Scientist: What surface does this minibinder cover on ClpS, the Clp protease adapter protein from the Rhizobium/Agrobacterium group?

The target sequence is: MVDNDIALKPKTRTKLKLDKPKLYKVILVNDDYTPREFVIMVLRAVFRMSEDTGYRVMMTAHKLGSCVVVVCTKDIAETKAKEAIDLAKEMGFPLMFTTEPEE

The 74-residue starting binder is: GMAADIKAFLTMNREDVELFRDFFARMYELAKERLRRLGRGDPRLEERIQVFKDLTDYFQARAEELLVEEAAEQ

Predicted complex (target, then binder):
């Protein structure tokens, strides 16, 4: 068979179309009941912040009502937000994180 | 449970475990002082005191486990 040509064999490699991945913010929401030290501890344990960074994020949320913690893919943002909320709930605090698309 | 949920949910290094232990130990003492100043029973505050004690004990035990693990690695 002389049909060993490229014309008889379909290309198996799909042409890659590069789309920018949709990113989501995880947002710390201020509340009047969760101790500031605990907020920093959650930011360290779940989001791997240094103590200094955690303090700055916590203070921003205190002053402005909320603060972006991290920007990542949707699945990771939702997983991390849930982890932080659940940790706080188990320890008796109403600490809240939300997720929203990055525009 | 609380202890099982925390272990399954987070992997903490010993430094973080000790910070949580110390935080809940302080919360335990503050809640006991609040109950004493109240001068009467308060079932909700008493329940919170027990939760803080249980959390303190959990993190203390976890800190001891990690210390043993670190020593065995040397």
């Amino acid at each position: 068979m002389v049909d060993n040509d490229i014309a008889l064999k379909p290309k198996t490699r799909t042409k890659l179309k590069l789309d920018k991945p949709k990113l989501y913010k995880v947002i710390l929401v201020n509340d009047d009941y969760t101790p500031r030290e605990f907020v920093i501890m959650v930011l360290r344990a779940v989001f791997r912040m240094s103590e200094d960074t955690g303090y700055r994020v916590m203070m921003t949320a205190h002053k402005l009502g909320s603060c972006v913690v991290v920007v990542c893919t949707k699945d990771i943002a939702e997983t991390k937000a849930k982890e932080a909320i659940d940790l706080a709930k188990e320890m008796g605090f109403p600490l809240m994180f939300t997720t929203e698309p990055e525009e | 449970g609380m202890a099982a949920d925390i272990k399954a949910f987070l992997t903490m290094n010993r430094e973080d475990v000790e910070l949580f232990r110390d935080f809940f130990a302080r919360m335990y003492e503050l809640a006991k002082e609040r109950l004493r100043r109240l001068g009467r029973g308060d079932p909700r505050l008493e329940e919170r005191i027990q939760v803080f004690k249980d959390l303190t004990d959990y993190f203390q035990a976890r800190a001891e486990e990690l210390l043993v693990e670190e020593a065995a690695e040397q």

Colleague: It covers a mostly helical, hydrophobic patch that includes the target's F38, M41, A45, L87, M91 and F93, bordered by the charged E37, R44 and E90. Every structure and binding effect here is a computational prediction, not a measurement.

Scientist: Take D5F with V51M. The binder's D5, in helix 1, lies against the like-charged target E90, while its V51, in helix 3, has no steady contact. Is the pair likely to hurt the interaction?

Colleague: Yes, it is expected to hurt a great deal. The variant has no reliable predicted pose, so contacts cannot show which change is responsible. The starting design remains the parent sequence, the one we build on.

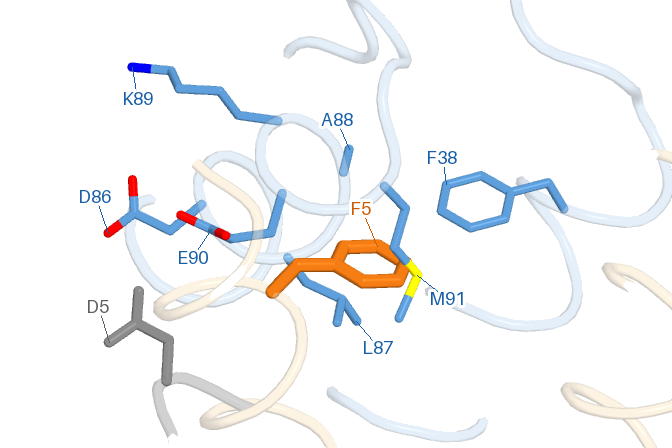
D5F overlaid on the parent's pose near target F38 and D86 to M91, with the old side chain gray, the new one orange and target residues blue. Only one of the repeated predictions is pictured each time, with dashes for its possible hydrogen bonds; the text counts only contacts that most of the models share.

Scientist: Now pair D5F with F24M. The binder's F24, in helix 2, touches target F38, M91 and F93. Is binding up, down or flat?

Colleague: Sharply down, by prediction, with no clear placement on the target. Losing the ring at position 24 might matter, but its effect cannot be separated from that of D5F.

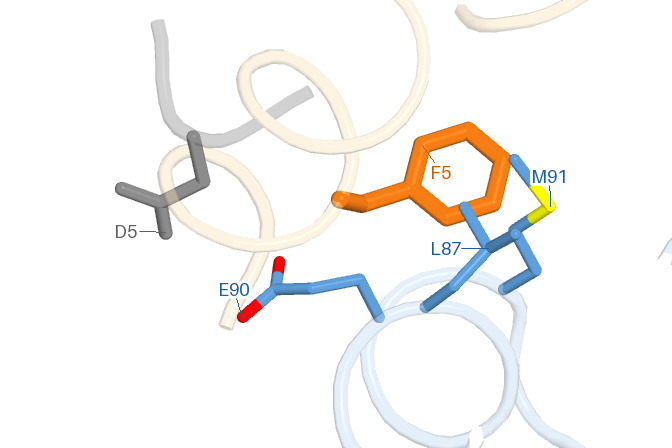
D5F overlaid on the parent's pose beside target L87, E90 and M91.

Scientist: Could D5F boost binding together with E47A, at a helix 3 position with no lasting target contact?

Colleague: No, predicted binding falls greatly. There is again no trustworthy pose to interpret, and the parent sequence stays.

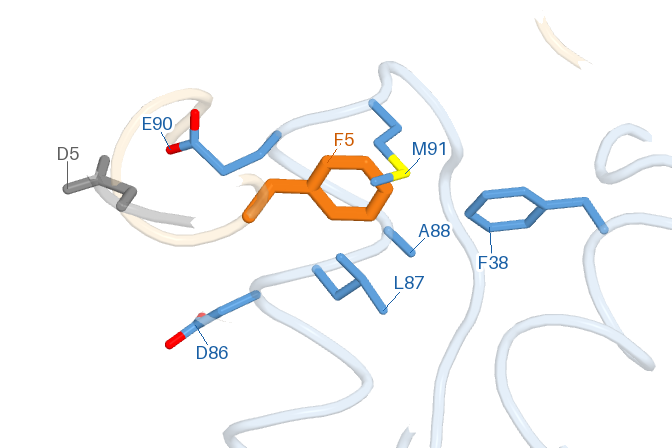
D5F superimposed on the parent's pose near target F38, L87, E90 and M91.

Scientist: How would you rate F20W? The binder's F20, in helix 2, nestles against target M41, A45, L87 and M91.

Colleague: Very harmful, most likely, and the modelled binder no longer docks convincingly. Tryptophan is also aromatic, so I infer that its larger ring system fits this space poorly.

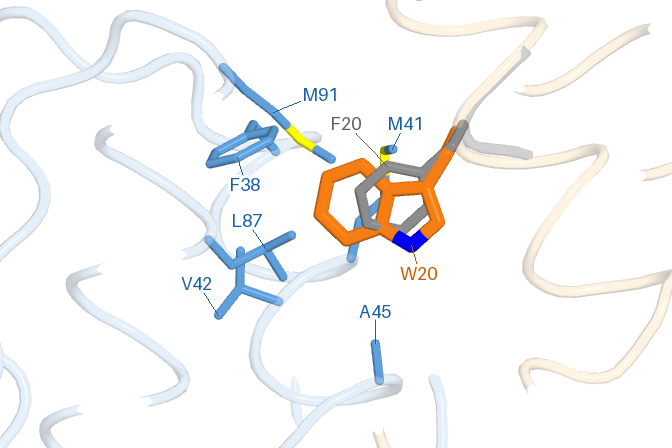
F20W overlaid on the parent's pose among target M41, A45, L87 and M91.

Scientist: Which way does binding move with D5F plus L67A? The binder's L67, in helix 3, makes no regular target contact.

Colleague: Steeply downward in the prediction, without a dependable pose. D5F is common to four poor variants, which suggests that this parent sequence accommodates it badly, though none has it alone.

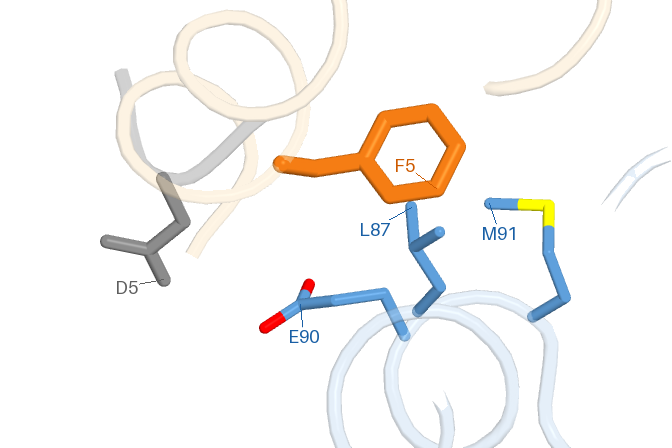
D5F beside target L87, E90 and M91.

Scientist: Is F9G likely to gain or lose affinity? The binder's F9, in helix 1, rests on target L87.

Colleague: It is predicted to gain, and this becomes the parent sequence. G9 has no steady target contact, but the binder's D5 no longer holds its charge close to target E90. Removing the ring may let helix 1 settle with less repulsion.

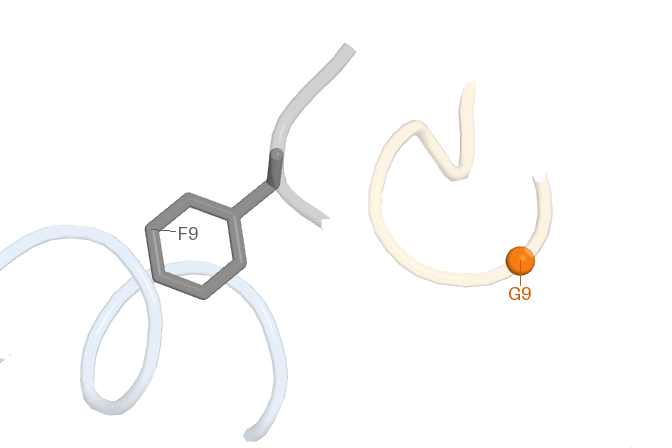
F9G with the old binder laid onto the new pose, and no target residue near enough to draw.

Scientist: In binder helix 2, D16 now forms salt bridges with target R44 and R48, and L19 grazes target M41 and R44. Would D16E with L19H hurt the interaction?

Colleague: Yes, severely in the prediction, and no reliable pose emerges. Glutamate keeps the charge, so its extra length may misplace the acid, or histidine may suit this edge poorly.

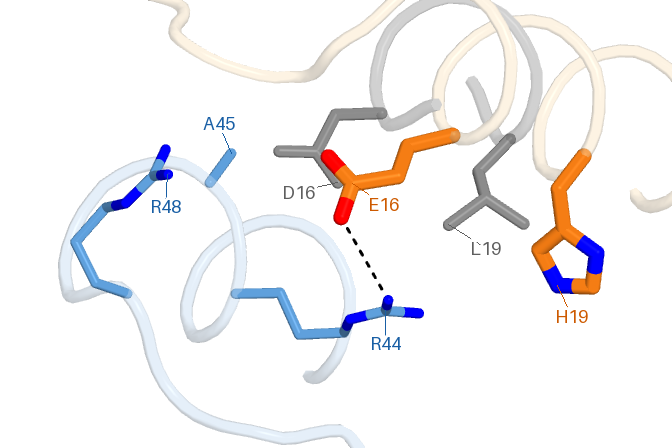
D16E and L19H near target R44, A45 and R48.

Scientist: Up, down or flat for E15A with F24L? The binder's E15, in helix 2, forms a salt bridge with target R44, and its F24 still meets target F38, M91 and F93.

Colleague: Predicted to be about flat, so neither is kept. A15 loses the bridge and L24 retains only target M91, while the binder's L19 gains packing against target M41 and its F20 against target V42. Those gains may offset the losses.

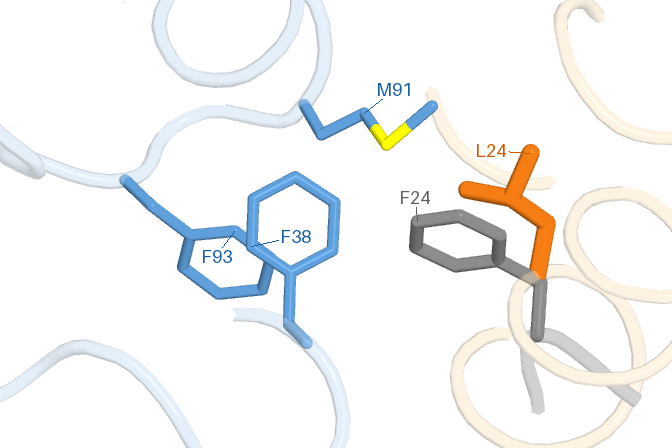
F24L beside target F38, M91 and F93.

Scientist: Could F20Y with F24I boost binding? Both binder rings lie on the hydrophobic patch, sharing target F38 and M91.

Colleague: No, the pair is expected to weaken binding drastically, leaving the pose uncertain. Burying tyrosine's hydroxyl could be costly, and isoleucine's branching could disturb helix packing. Either or both may be responsible.

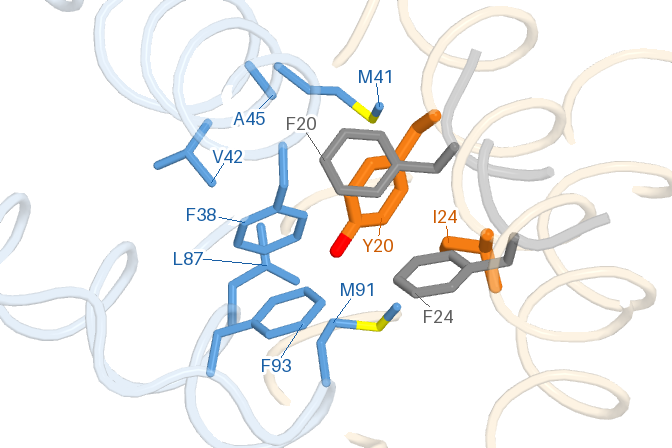
F20Y and F24I among target F38, M41, A45, L87, M91 and F93.

Scientist: Rate F24D with L55Y. The binder's L55, in helix 3, leans on target M91, as its F24 does.

Colleague: Strongly harmful, as modelled, with no convincing bound arrangement. Aspartate would put a charge against nonpolar side chains and tyrosine might crowd them, but the effects are not separated.

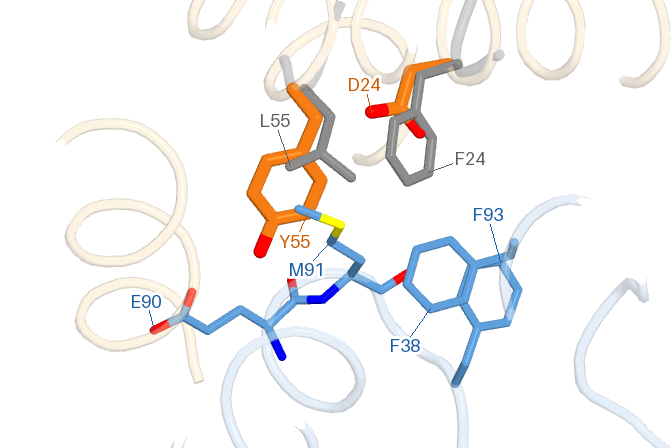
F24D and L55Y overlaid on the parent's pose near target F38, E90, M91 and F93.

Scientist: Which direction for A8Y with L19E? The binder's A8, in helix 1, touches target L87, and its L19 only brushes target M41 and R44.

Colleague: No real movement is predicted, so the parent sequence stands. Y8 reaches target L87 and M91, while E19 lies against target M41 and forms a salt bridge with R44. The contacts don't explain why these additions bring no benefit.

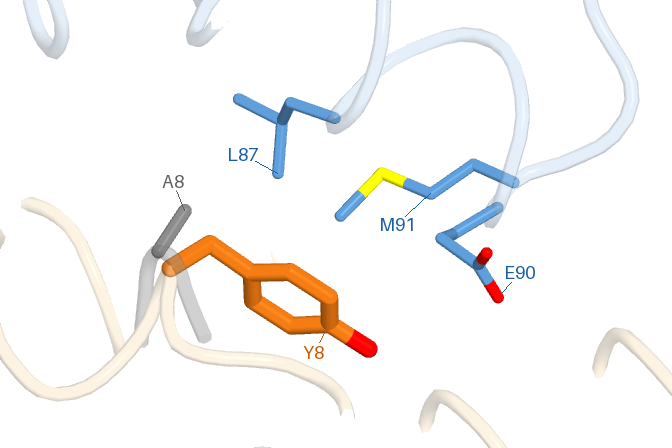
A8Y beside target L87, E90 and M91.

Scientist: Does E15R gain or lose affinity? It replaces a binder glutamate paired with target R44.

Colleague: It is predicted to lose a lot, and its pose is unresolved. Alanine here is tolerated alongside F24L, so repulsion between the arginines seems a better explanation than the missing salt bridge alone.

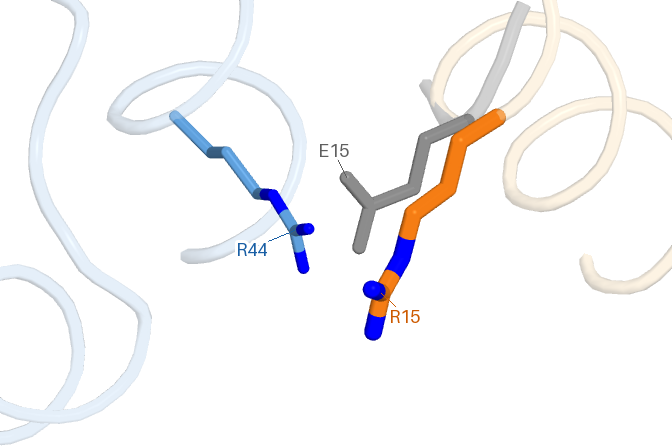
E15R overlaid on the parent's pose beside target R44.

Scientist: Is D5K with D16Y likely to hurt? The binder's D5 now just skims target E90, while its D16 pairs with target R44 and R48.

Colleague: Yes, a large loss is expected, with no credible pose. Tyrosine cannot replace those salt bridges. Both variants that alter D16 fare badly, suggesting that aspartate matters, although each carries another change.

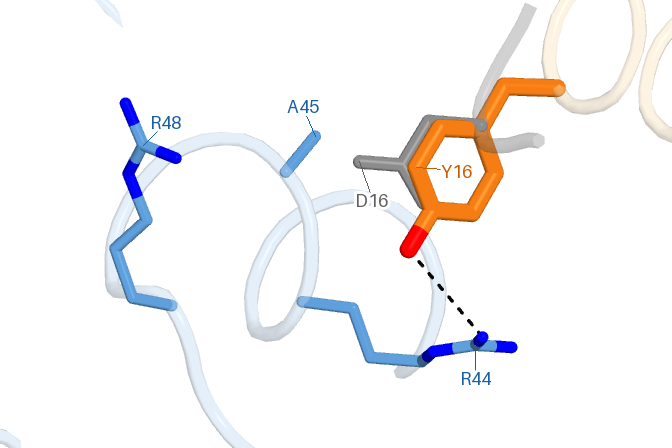
D16Y near target R44, A45 and R48.

Scientist: Up, down or flat for I6M with F20L? I6, in binder helix 1, lightly touches target E90 and M91, and the binder's F20 contacts target F38, M41, A45, L87 and M91.

Colleague: Far down, as computed, and the binder cannot be placed reliably. Leucine may underfill the ring's space. Every replacement of F20 accompanies a large predicted loss, though only F20W isolates the position.

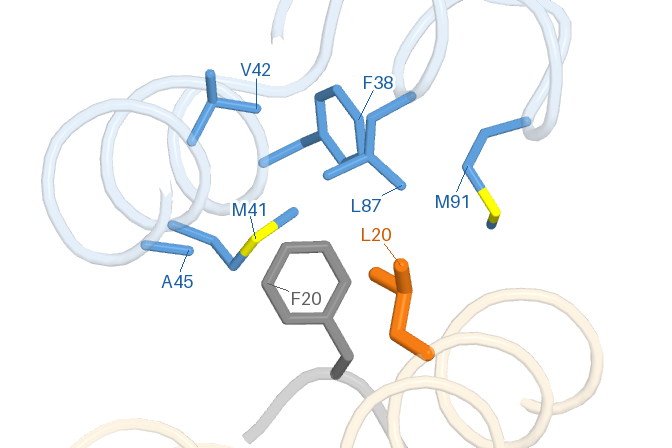
F20L among target F38, M41, V42, A45, L87 and M91.

Scientist: Could D5F with E47A boost binding in the current parent sequence? The binder's D5 has only its glancing contact with target E90, and its E47 has no steady one.

Colleague: Yes, predicted binding rises greatly, and both changes carry forward. The pose shifts, with F5 settling against target F38, L87, E90 and M91. The binder's A3 gains a backbone hydrogen bond to target E90, and its A4 meets target D86 and L87. In exchange, the binder's M12, F20 and F23 lose target L87, M91 and P35, respectively.

The same pair does very poorly in the starting design, and the only difference is F9G. Positions 5 and 9 are a helical turn apart, so two rings may compete for the space by target L87. The contacts point to F5 as the contributor, but no variant separates it from E47A here.

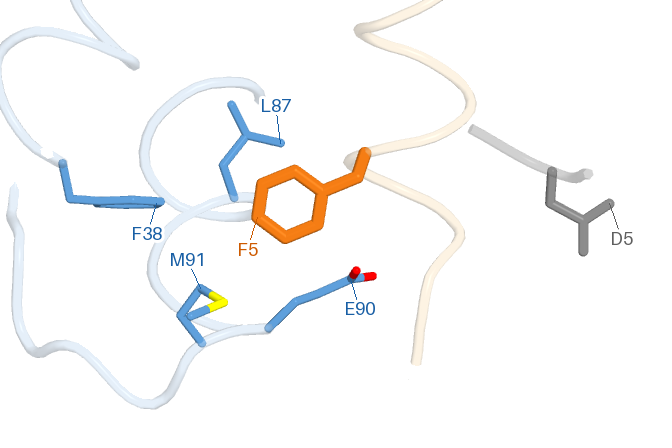
D5F with the old binder laid onto the new pose, beside target F38, L87, E90 and M91.

Scientist: Rate R48K. This is the binder's own R48, in helix 3, which makes slight contact with target M91.

Colleague: Neutral, by prediction, and it is not kept. K48 has no persistent target contact. It preserves the charge, and there may be little interaction to lose in this parent sequence.

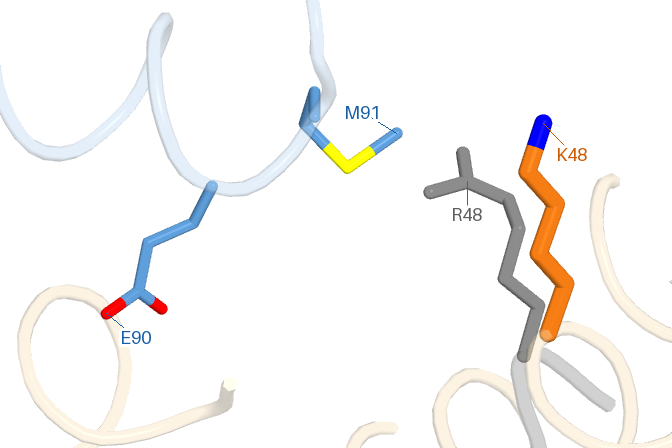
The binder's R48K near target E90 and M91.

Scientist: Which way does F24M with V51M move binding? The binder's F24 now rests only on target M91, and its V51 has no steady contact.

Colleague: Upward: predicted binding improves, and both join the parent sequence. M24 keeps target M91, and M51 grazes target E90. Elsewhere, the binder's F5 gains a backbone hydrogen bond to target E90, its T11 a hydrogen bond to target R48, and its F23 contact with target F93, while its L19 leaves target M41. Flexible methionines may let their neighbors settle better, though neither can take sole credit.

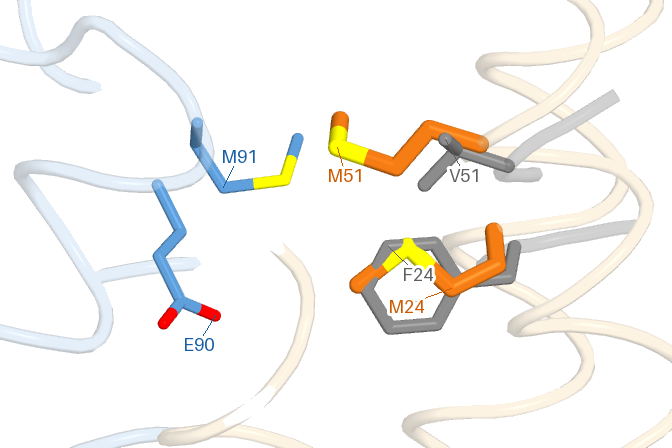
F24M and V51M near target E90 and M91.

Scientist: Is L19E alone likely to gain or lose affinity? The binder's L19 now lies against target R44.

Colleague: Likely neither; predicted affinity holds, and leucine stays. E19 touches target M41 but approaches the like-charged target E37. The binder's D16 gains contact with target A45, while its T11 loses a hydrogen bond to target R48. These effects may cancel.

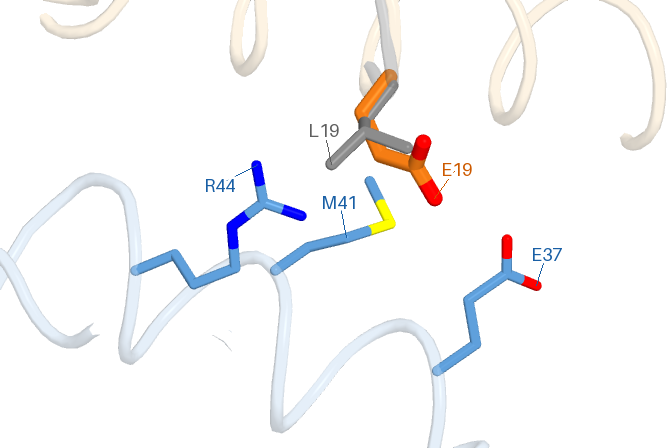
L19E beside target E37, M41 and R44.

Scientist: Which design comes out best overall?

Colleague: The one carrying D5F, F9G, F24M, E47A and V51M. It is predicted to bind far better than the start, with a confidently modelled interface.

Its sequence is: GMAAFIKAGLTMNREDVELFRDFMARMYELAKERLRRLGRGDPRLEARIQMFKDLTDYFQARAEELLVEEAAEQ

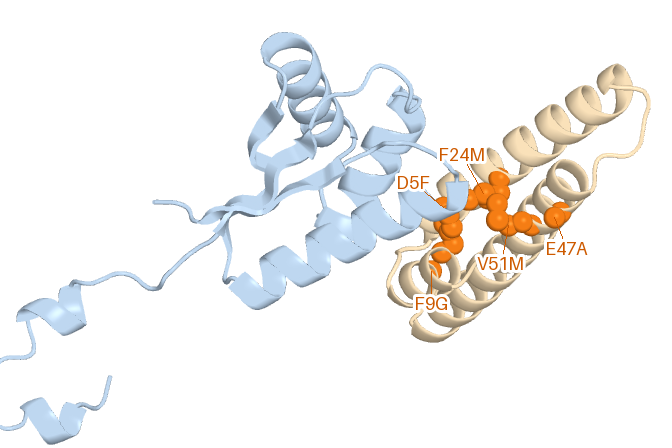
The whole final complex, with the target pale blue, the binder pale orange and side chains that differ from the start as orange spheres.

Scientist: So what does this target want from a binder?

Colleague: The predictions favor a closely fitted hydrophobic center. The binder's F5 covers target F38, L87 and M91, its F20 covers target M41 and A45, and its F23 reaches from target E37 to F93. Phenylalanine at position 5 is favored with glycine at 9. The binder's M24, M27 and F52 gather around target M91, and position 24 can take phenylalanine, leucine or methionine, depending on the accompanying changes.

At the rim, they favor complementary charges: the binder's E15 and D16 against target R44, and its R26 against target E37. Backbone hydrogen bonds tie the start of helix 1 to target E90.

They argue against phenylalanines at both 5 and 9, against replacing F20, and against a positive charge at 15. Less certainly, because the changes come in pairs, they disfavor replacing D16 or putting an acid at 24. Extra contacts alone, as with A8Y and L19E, need not improve predicted binding.